The target is a DUF2963 domain-containing protein from Candidatus Phytoplasma solani, possibly a single domain of it.

Target sequence: MQKAKEYQTTYYQPDGTTVDYITEFDPSTRKIVKATIFQQDGTTVDSISDFDPSTGEPVKTTTYQDDGTTVDFISDFDPSTGELVKTTFYQSDGTIFDIINF

Starting nanobody, numbered sequentially along the chain: QVQLVETGGGLVQAGGSLRLSCAASGNIDGILITGWFRQAPGKQRELVAAIGVDGGTSYADSVKGRFTISRDNTKGSVYLQMNSLKPEDTAVYYCAALVRDGGFITSRYWGRGTQVTVSS

Predicted structure:
């Protein structure tokens, strides 16, 4: 817990005070492992991205509805290339609505 | 950064058609998915249709067979052709794009929306 707090960076919106996103890093590799992107209010989550801790390449982005808790869609990436592989769209009740494969 | 501008909304009678356009500017090469969402008063914003960078499409069940999403790859514009419109389609329609900024951060950008009103 304390090591994770030491290895994160907060980025701010143009006003300089409202949080835009927070990045978290693996303490041994110093690669990015997570990014949390907030909505305009700086407190409600818009999306969370996960990264491969050994390479720093993107693995998955979960994008939420306006409430910041209900999943809207999930994008999966190839950890070796960083390329988008699949996006799964969800209905409000949490059931899968559709999938786009790339 | 990507800026999105919707046009083509308006008032139409049930059974009619409208075509929405979404013009993108800025770092359009980073766009992975462009989609149309809609929000009726008092309801949550919902996905209507999406088109991926490779041309793959997805549609909400409520619009399948009536709406078609397409992209002009030369201009980067995305369109929503809405046929057989119903009063239930009345909403503000938003264009949104999922964009890879800076090589690894993925962000979603929204347009300001365009009103579609379908009278019975």

All structures here are computed, and every verdict on binding is a prediction from a modeled interface, not a measurement.

The first mutant is A50F, in CDR2 of the binder, where alanine rests against the target's F89. In a word, the predicted binding is worse. Phenylalanine reaches the same F89 without finding another partner, and the binder's L32 loses the target's F77. The ring is probably too bulky for a space that a methyl group already serves, and the starting sequence remains the working design.

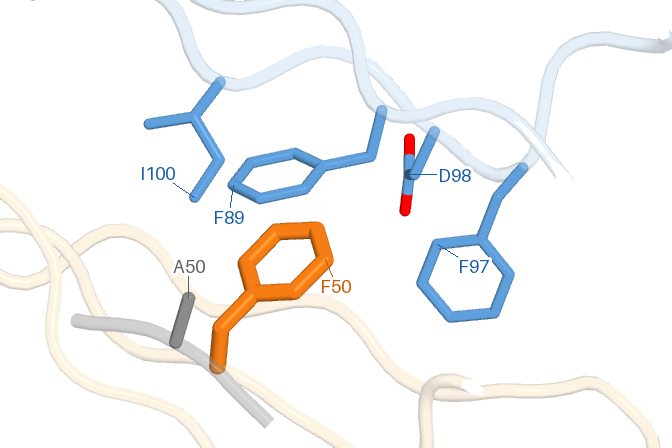
A50F near target F89, F97, D98 and I100, with the old side chain in gray, the new one in orange and target residues in blue. Here and below, any dashes link polar atoms that lie close in one sampled model; only those that persist from model to model count as bonds in the text.

I33L alters a CDR1 residue that lies against the target's L84, T87 and F102. Its predicted effect is to strengthen binding. Leucine meets target F73 and F89 instead, while the binder's R100 gains target P58 and its L32 leaves target L84. The two isomers are similarly hydrophobic, so shape is the likely cause: leucine branches farther from the backbone and may fit these rings better. I33L enters the working design.

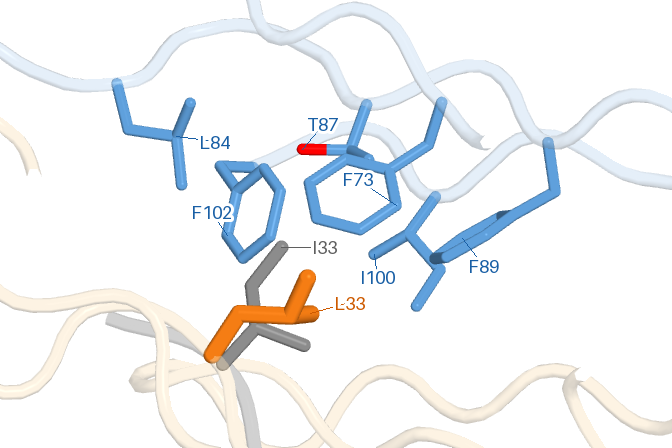
I33L among target F73, L84, T87, F89, I100 and F102.

R108M replaces a CDR3 arginine that forms salt bridges with the target's D46 and D72, hydrogen-bonds to the backbone of its Y64 and packs against its T63 and F73. The modeled interface is much less stable. Methionine retains only F73, and the binder shifts. Its framework R45 loses a salt bridge to target D66, and its F37 meets target F89 as L33 and A50 leave that ring. Arginine appears to anchor the whole pose at this acidic patch, which an uncharged side chain cannot do, and it stays.

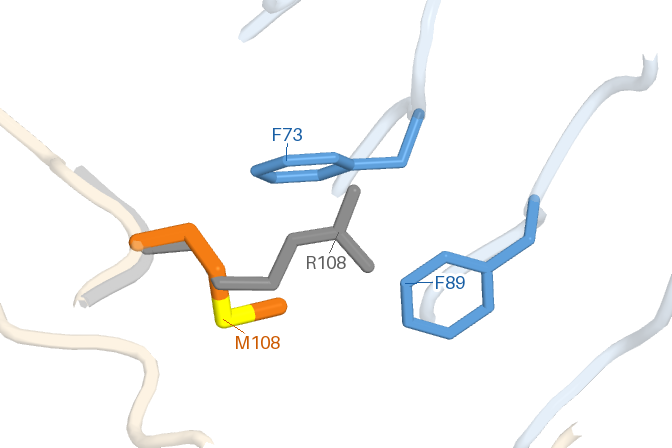
R108M with target F73 and F89, the old binder laid onto the new pose.

L33K changes the binder leucine now lying against target F73 and F89. The mutant is predicted to fall far short of the working design. No reliable pose emerges, so there are no new contacts to read. The likely difficulty is the cost of burying a charge on a hydrophobic surface, and leucine is retained.

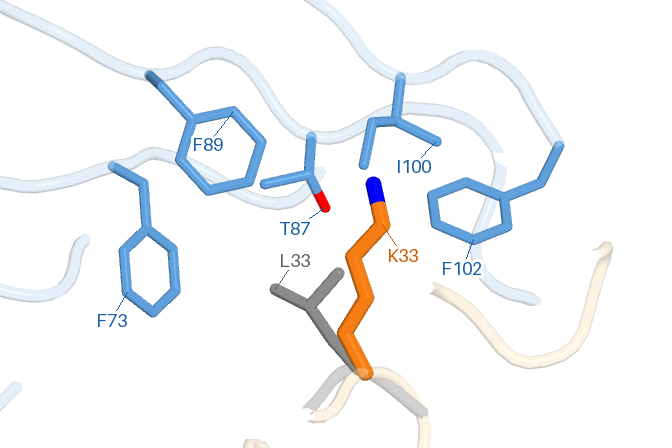
L33K laid onto the earlier pose, beside target F73, T87, F89, I100 and F102.

S58G removes a CDR2 side chain from a position that touches target F89, D98 and I100 and hydrogen-bonds to D98. The prediction can be summed up as worse. Glycine only grazes D98 and I100, and the binder's L33 trades target F89 for T87 and F102. Lost packing and a more flexible backbone may both contribute; the mutant does not show that the hydrogen bond itself matters. Serine stays in the working design.

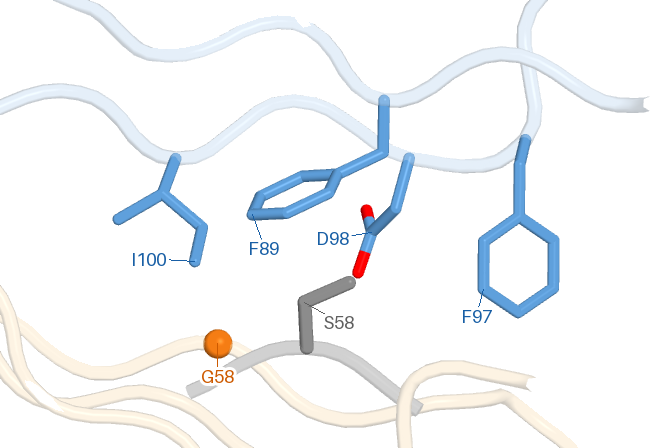
S58G beside target F89, F97, D98 and I100.

D54N concerns a CDR2 aspartate that rests on F102, the last residue of the target sequence. What it does to predicted binding is strengthen it. Asparagine keeps that contact and adds a hydrogen bond to the backbone of target N101. An amide can donate a hydrogen bond where a carboxylate cannot, and shedding a negative charge may also help on an acidic target. D54N is carried forward.

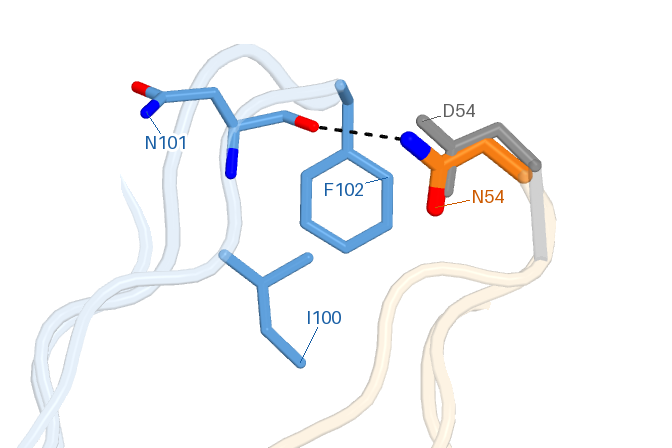
D54N beside target I100, N101 and F102.

S107F acts on a CDR3 serine that only brushes the target's I37. The resulting interface is predicted to be more stable. Phenylalanine packs against target Y21 and I37, and the binder's neighboring I105 gains target I32. The ring seems to cover a hydrophobic patch that serine leaves largely unused, and it joins the working design.

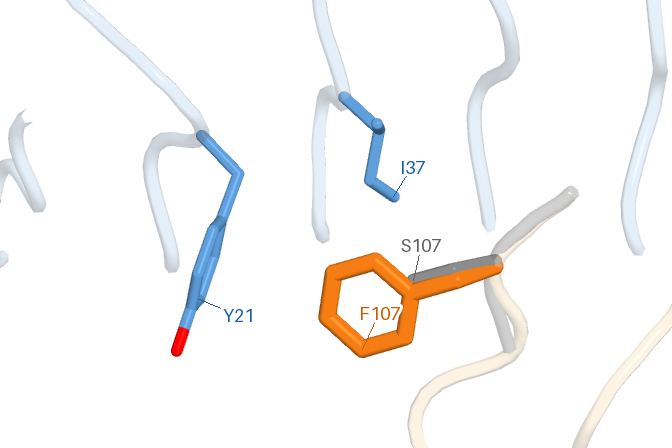
S107F with target Y21 and I37.

G56I adds a side chain in CDR2, where glycine makes only glancing contact with target I100. The binder bearing it is predicted to perform much like the working design. Isoleucine does pack on I100, and the binder's L32 regains target L84. These contacts bring no evident benefit, perhaps because a branched residue is less comfortable than glycine in this loop. The mutation is not adopted.

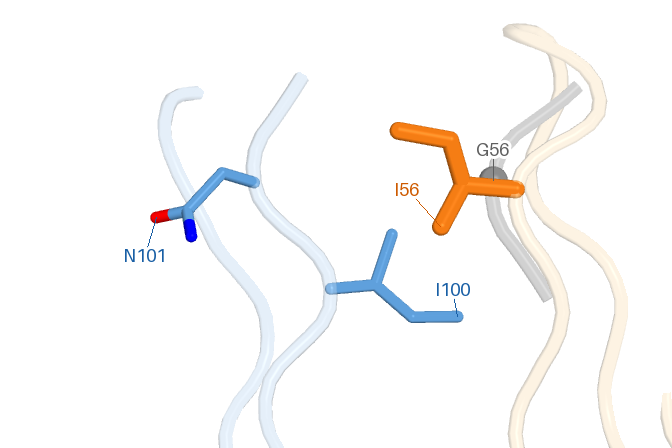
G56I near target I100 and N101.

G52E replaces another CDR2 glycine, one that lightly touches target I100 and F102. In a word, the computed outcome is worse. Glutamate packs against target L84, I100 and F102 and hydrogen-bonds to target T87, but the binder's V53 leaves F102 and its N54 loses the bond to target N101. The new side chain probably crowds its neighbors away while placing a charge in largely nonpolar surroundings. Glycine remains.

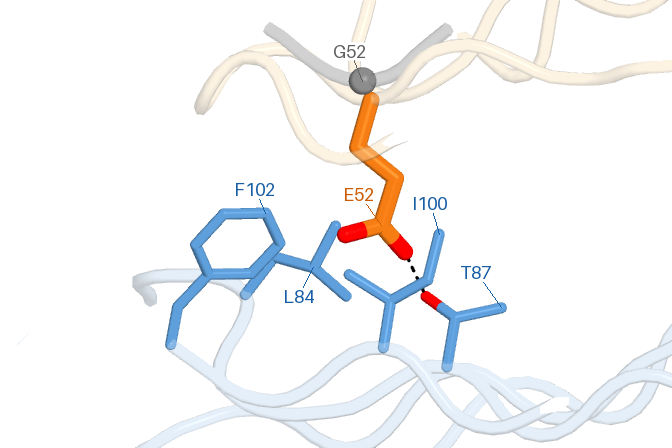
G52E among target L84, T87, I100 and F102.

F107L returns to the CDR3 ring that covers target Y21 and I37. Its expected effect is to weaken binding. Leucine holds I37 but not Y21, and the binder's I105 loses target I32. Together with the serine result, this suggests that the position needs the reach or flat face of a ring as well as hydrophobicity. Phenylalanine is kept.

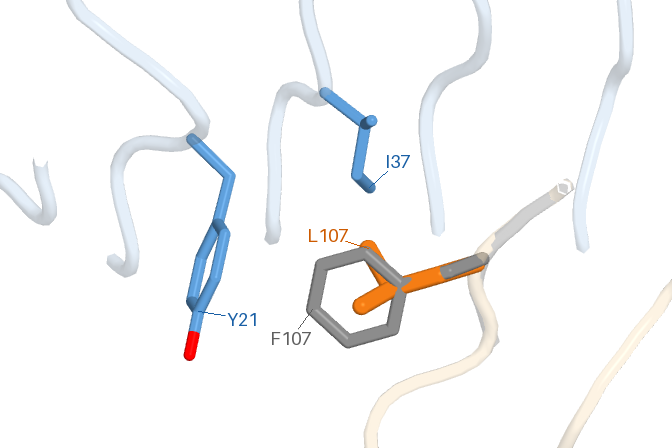
F107L with target Y21 and I37.

R100F changes a CDR3 arginine that lies against target F77 and hydrogen-bonds to the backbone of target G82. The modeled interface is about as stable as before. Phenylalanine packs on target P58 and F77 and gives up the hydrogen bond, so nonpolar contact plausibly makes up for the polar one. Unlike the binder's R108, this arginine has no salt bridge to lose. The working design is unchanged.

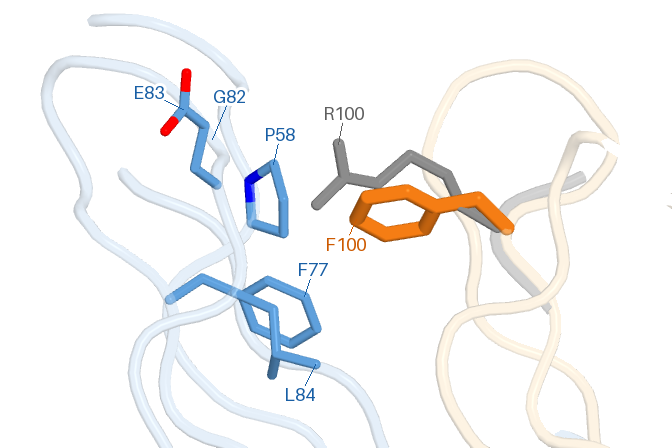
R100F near target P58, F77, G82, E83 and L84.

F104E/I105F alters adjacent CDR3 residues, of which F104 currently touches target P58 and I105 touches target I32 and A35. The double mutant is predicted to underperform the working design by a wide margin. It yields no trustworthy pose. A charge beside nonpolar residues or an oversized ring could each be responsible, and the two cannot be separated here. Neither mutation is kept.

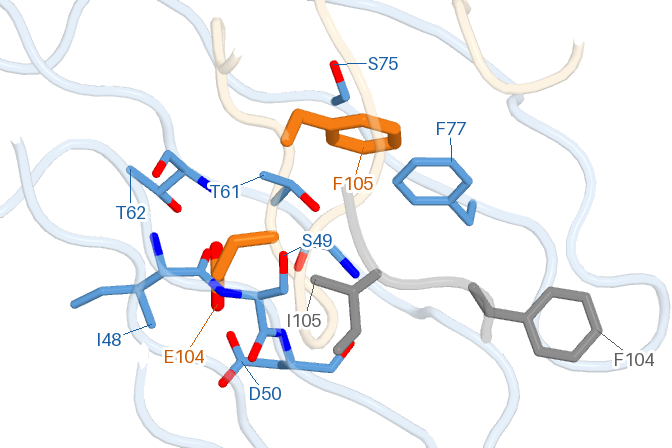
F104E/I105F laid onto the earlier pose, near target residues including S49, D50, T61 and F77.

F104Y adds just a hydroxyl to the binder's ring at target P58. The prediction is best described as neutral. Tyrosine keeps the P58 contact, and the binder's L32 picks up target L84. The hydroxyl finds no hydrogen-bond partner on the target and seems simply to be tolerated, so phenylalanine stays.

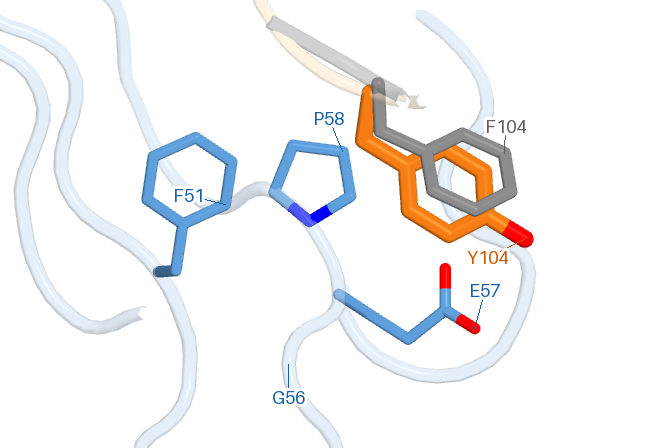
F104Y near target F51, G56, E57 and P58.

L32I/S58V pairs a change in CDR1, where leucine touches target F77, with one at the CDR2 serine that contacts target F89, D98 and I100. Together they leave predicted binding essentially as it is. The binder's isoleucine meets target L84 instead of F77, and valine keeps the serine's packing partners without its hydrogen bond to D98. That bond may therefore be dispensable, although opposing effects of the two mutations could cancel. The pair is set aside.

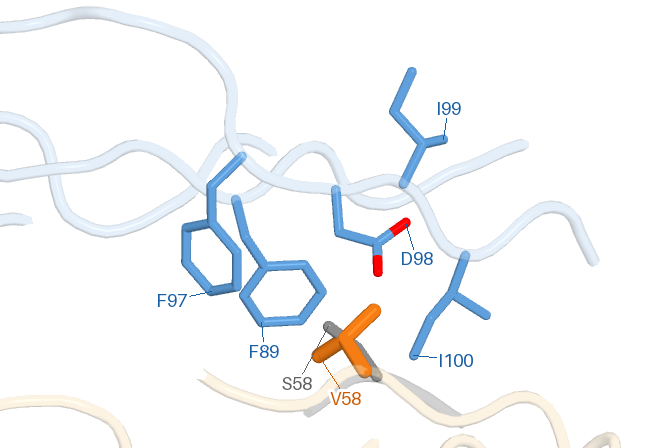
S58V beside target F89, F97, D98, I99 and I100.

T106S removes a methyl group from a CDR3 threonine resting on target T61. The interface is predicted to be about as stable as before. Serine makes only faint contact with target I37, S47, S49, T61 and F77, and the binder's L98 loses target F73. The contacts do not explain why these losses cost so little, unless threonine contributes little to begin with. It remains in the working design.

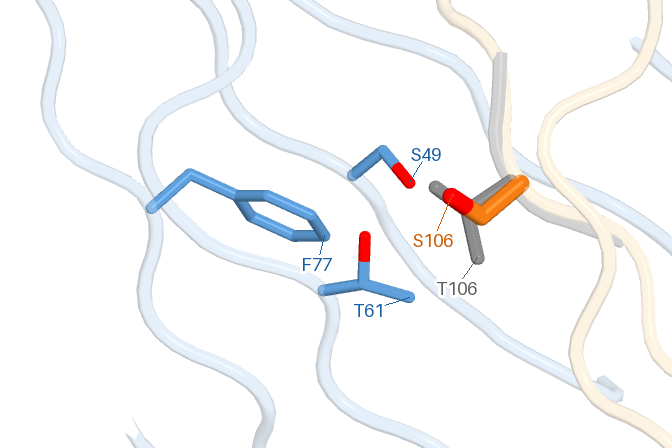
T106S near target S49, T61 and F77.

L32N puts an amide in place of the CDR1 leucine that touches target F77. This binder is expected to underperform the working design. Asparagine lies against target L84 instead, and the binder's R100 also loses F77. Isoleucine makes the same exchange of partners in the neutral double mutant, so a polar group in this hydrophobic setting is the more likely problem. Leucine is retained.

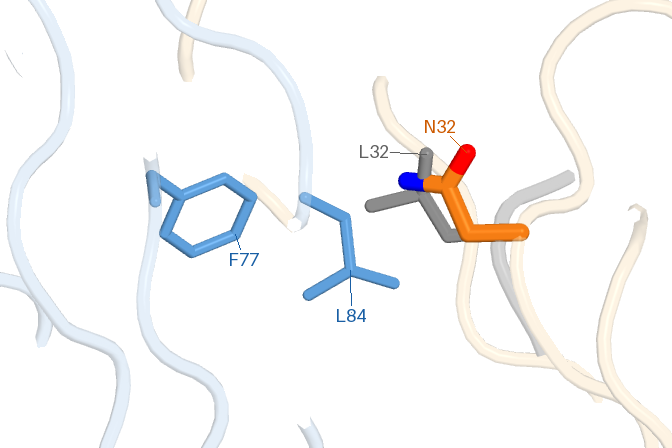
L32N with target F77 and L84.

F104L substitutes an aliphatic side chain for the CDR3 ring at target P58. In a word, the predicted effect is neutral. Leucine packs on target F51 instead, and the binder's L32 again gains target L84. The position apparently accepts a sizable hydrophobic residue with or without an aromatic ring. The working design keeps phenylalanine.

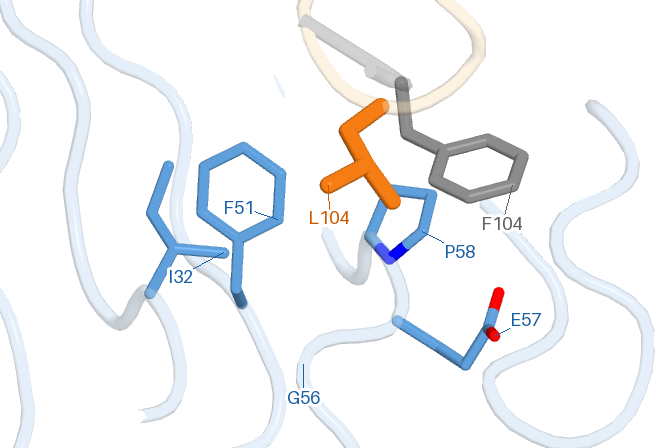
F104L near target I32, F51, G56, E57 and P58.

F104P replaces the same binder residue, still resting on target P58, with proline. What it does to modeled binding is weaken it severely. Proline lies against target Y21, A35 and I37, and the backbone of the binder's I105 hydrogen-bonds to target T61. Elsewhere, the binder's L32 trades target F77 for L84, its L33 trades target F89 for T87, and its L98 loses target F73. Proline's constrained backbone probably reshapes CDR3 and draws the binder off these aromatic residues. The mutation is discarded.

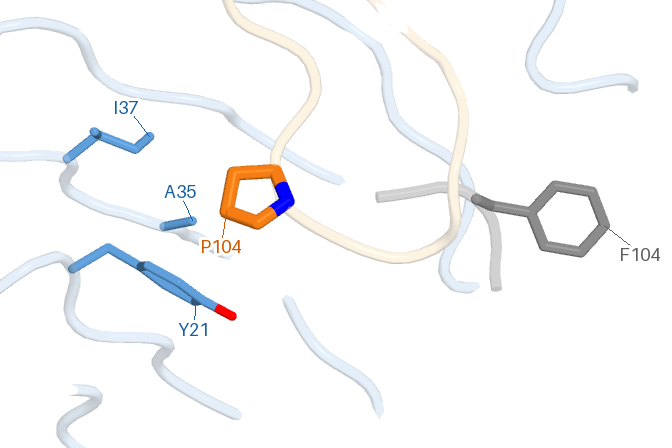
F104P with target Y21, A35 and I37, the old binder laid onto the new pose.

S58A/T106I changes both the CDR2 serine at target F89, D98 and I100 and the CDR3 threonine at target T61. The interface that results is predicted to be more stable. Alanine preserves the serine's packing, and although the hydrogen bond from position 58 disappears, the backbone of the binder's Y59 now bonds to D98. Isoleucine spans target T61 and F77, while the binder's R100 leaves F77. Either the backbone bond or the added hydrophobic contact could account for the gain, since neither mutation is tested alone. Both are carried forward.

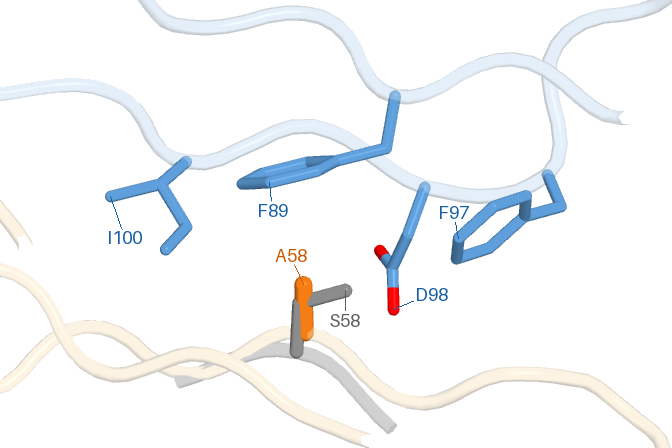
S58A beside target F89, F97, D98 and I100.

The best design overall is thus I33L/D54N/S58A/T106I/S107F, which has a confidently modeled interface and is predicted to bind far better than the starting nanobody.

Final sequence: QVQLVETGGGLVQAGGSLRLSCAASGNIDGILLTGWFRQAPGKQRELVAAIGVNGGTAYADSVKGRFTISRDNTKGSVYLQMNSLKPEDTAVYYCAALVRDGGFIIFRYWGRGTQVTVSS

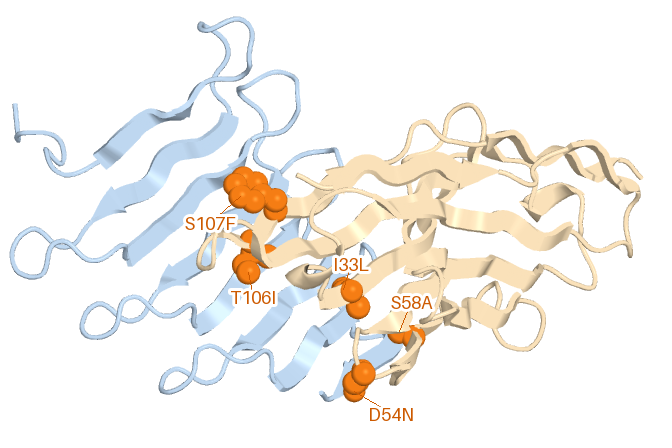
The final complex, with the target in pale blue, the binder in pale orange and side chains that differ from the start as orange spheres.

Against this target, the predictions favor a charged anchor combined with well-fitted hydrophobic packing. The anchor is the binder's R108 at target D46 and D72, accompanied by framework R45 at target D66. For packing, they favor leucine at binder position 33 against target F73 and F89, a nonpolar residue at 32 near target F77 and L84, and an aromatic ring at 107 over target Y21 and I37. In CDR2 they favor small residues at 50 and 52 and asparagine at 54, bonded to the backbone of target N101. Alanine at 58 and isoleucine at 106 are supported as a pair.

Binder positions 56 and 100 tolerate the hydrophobic replacements tried, and 104 accepts phenylalanine, tyrosine or leucine. The predictions disfavor losing the arginine at 108, charge at 33 or 52, a polar residue at 32, bulk at 50, glycine at 58, proline at 104 and the F104E/I105F combination. New contacts alone are a poor guide, especially when they displace those that neighboring residues already make.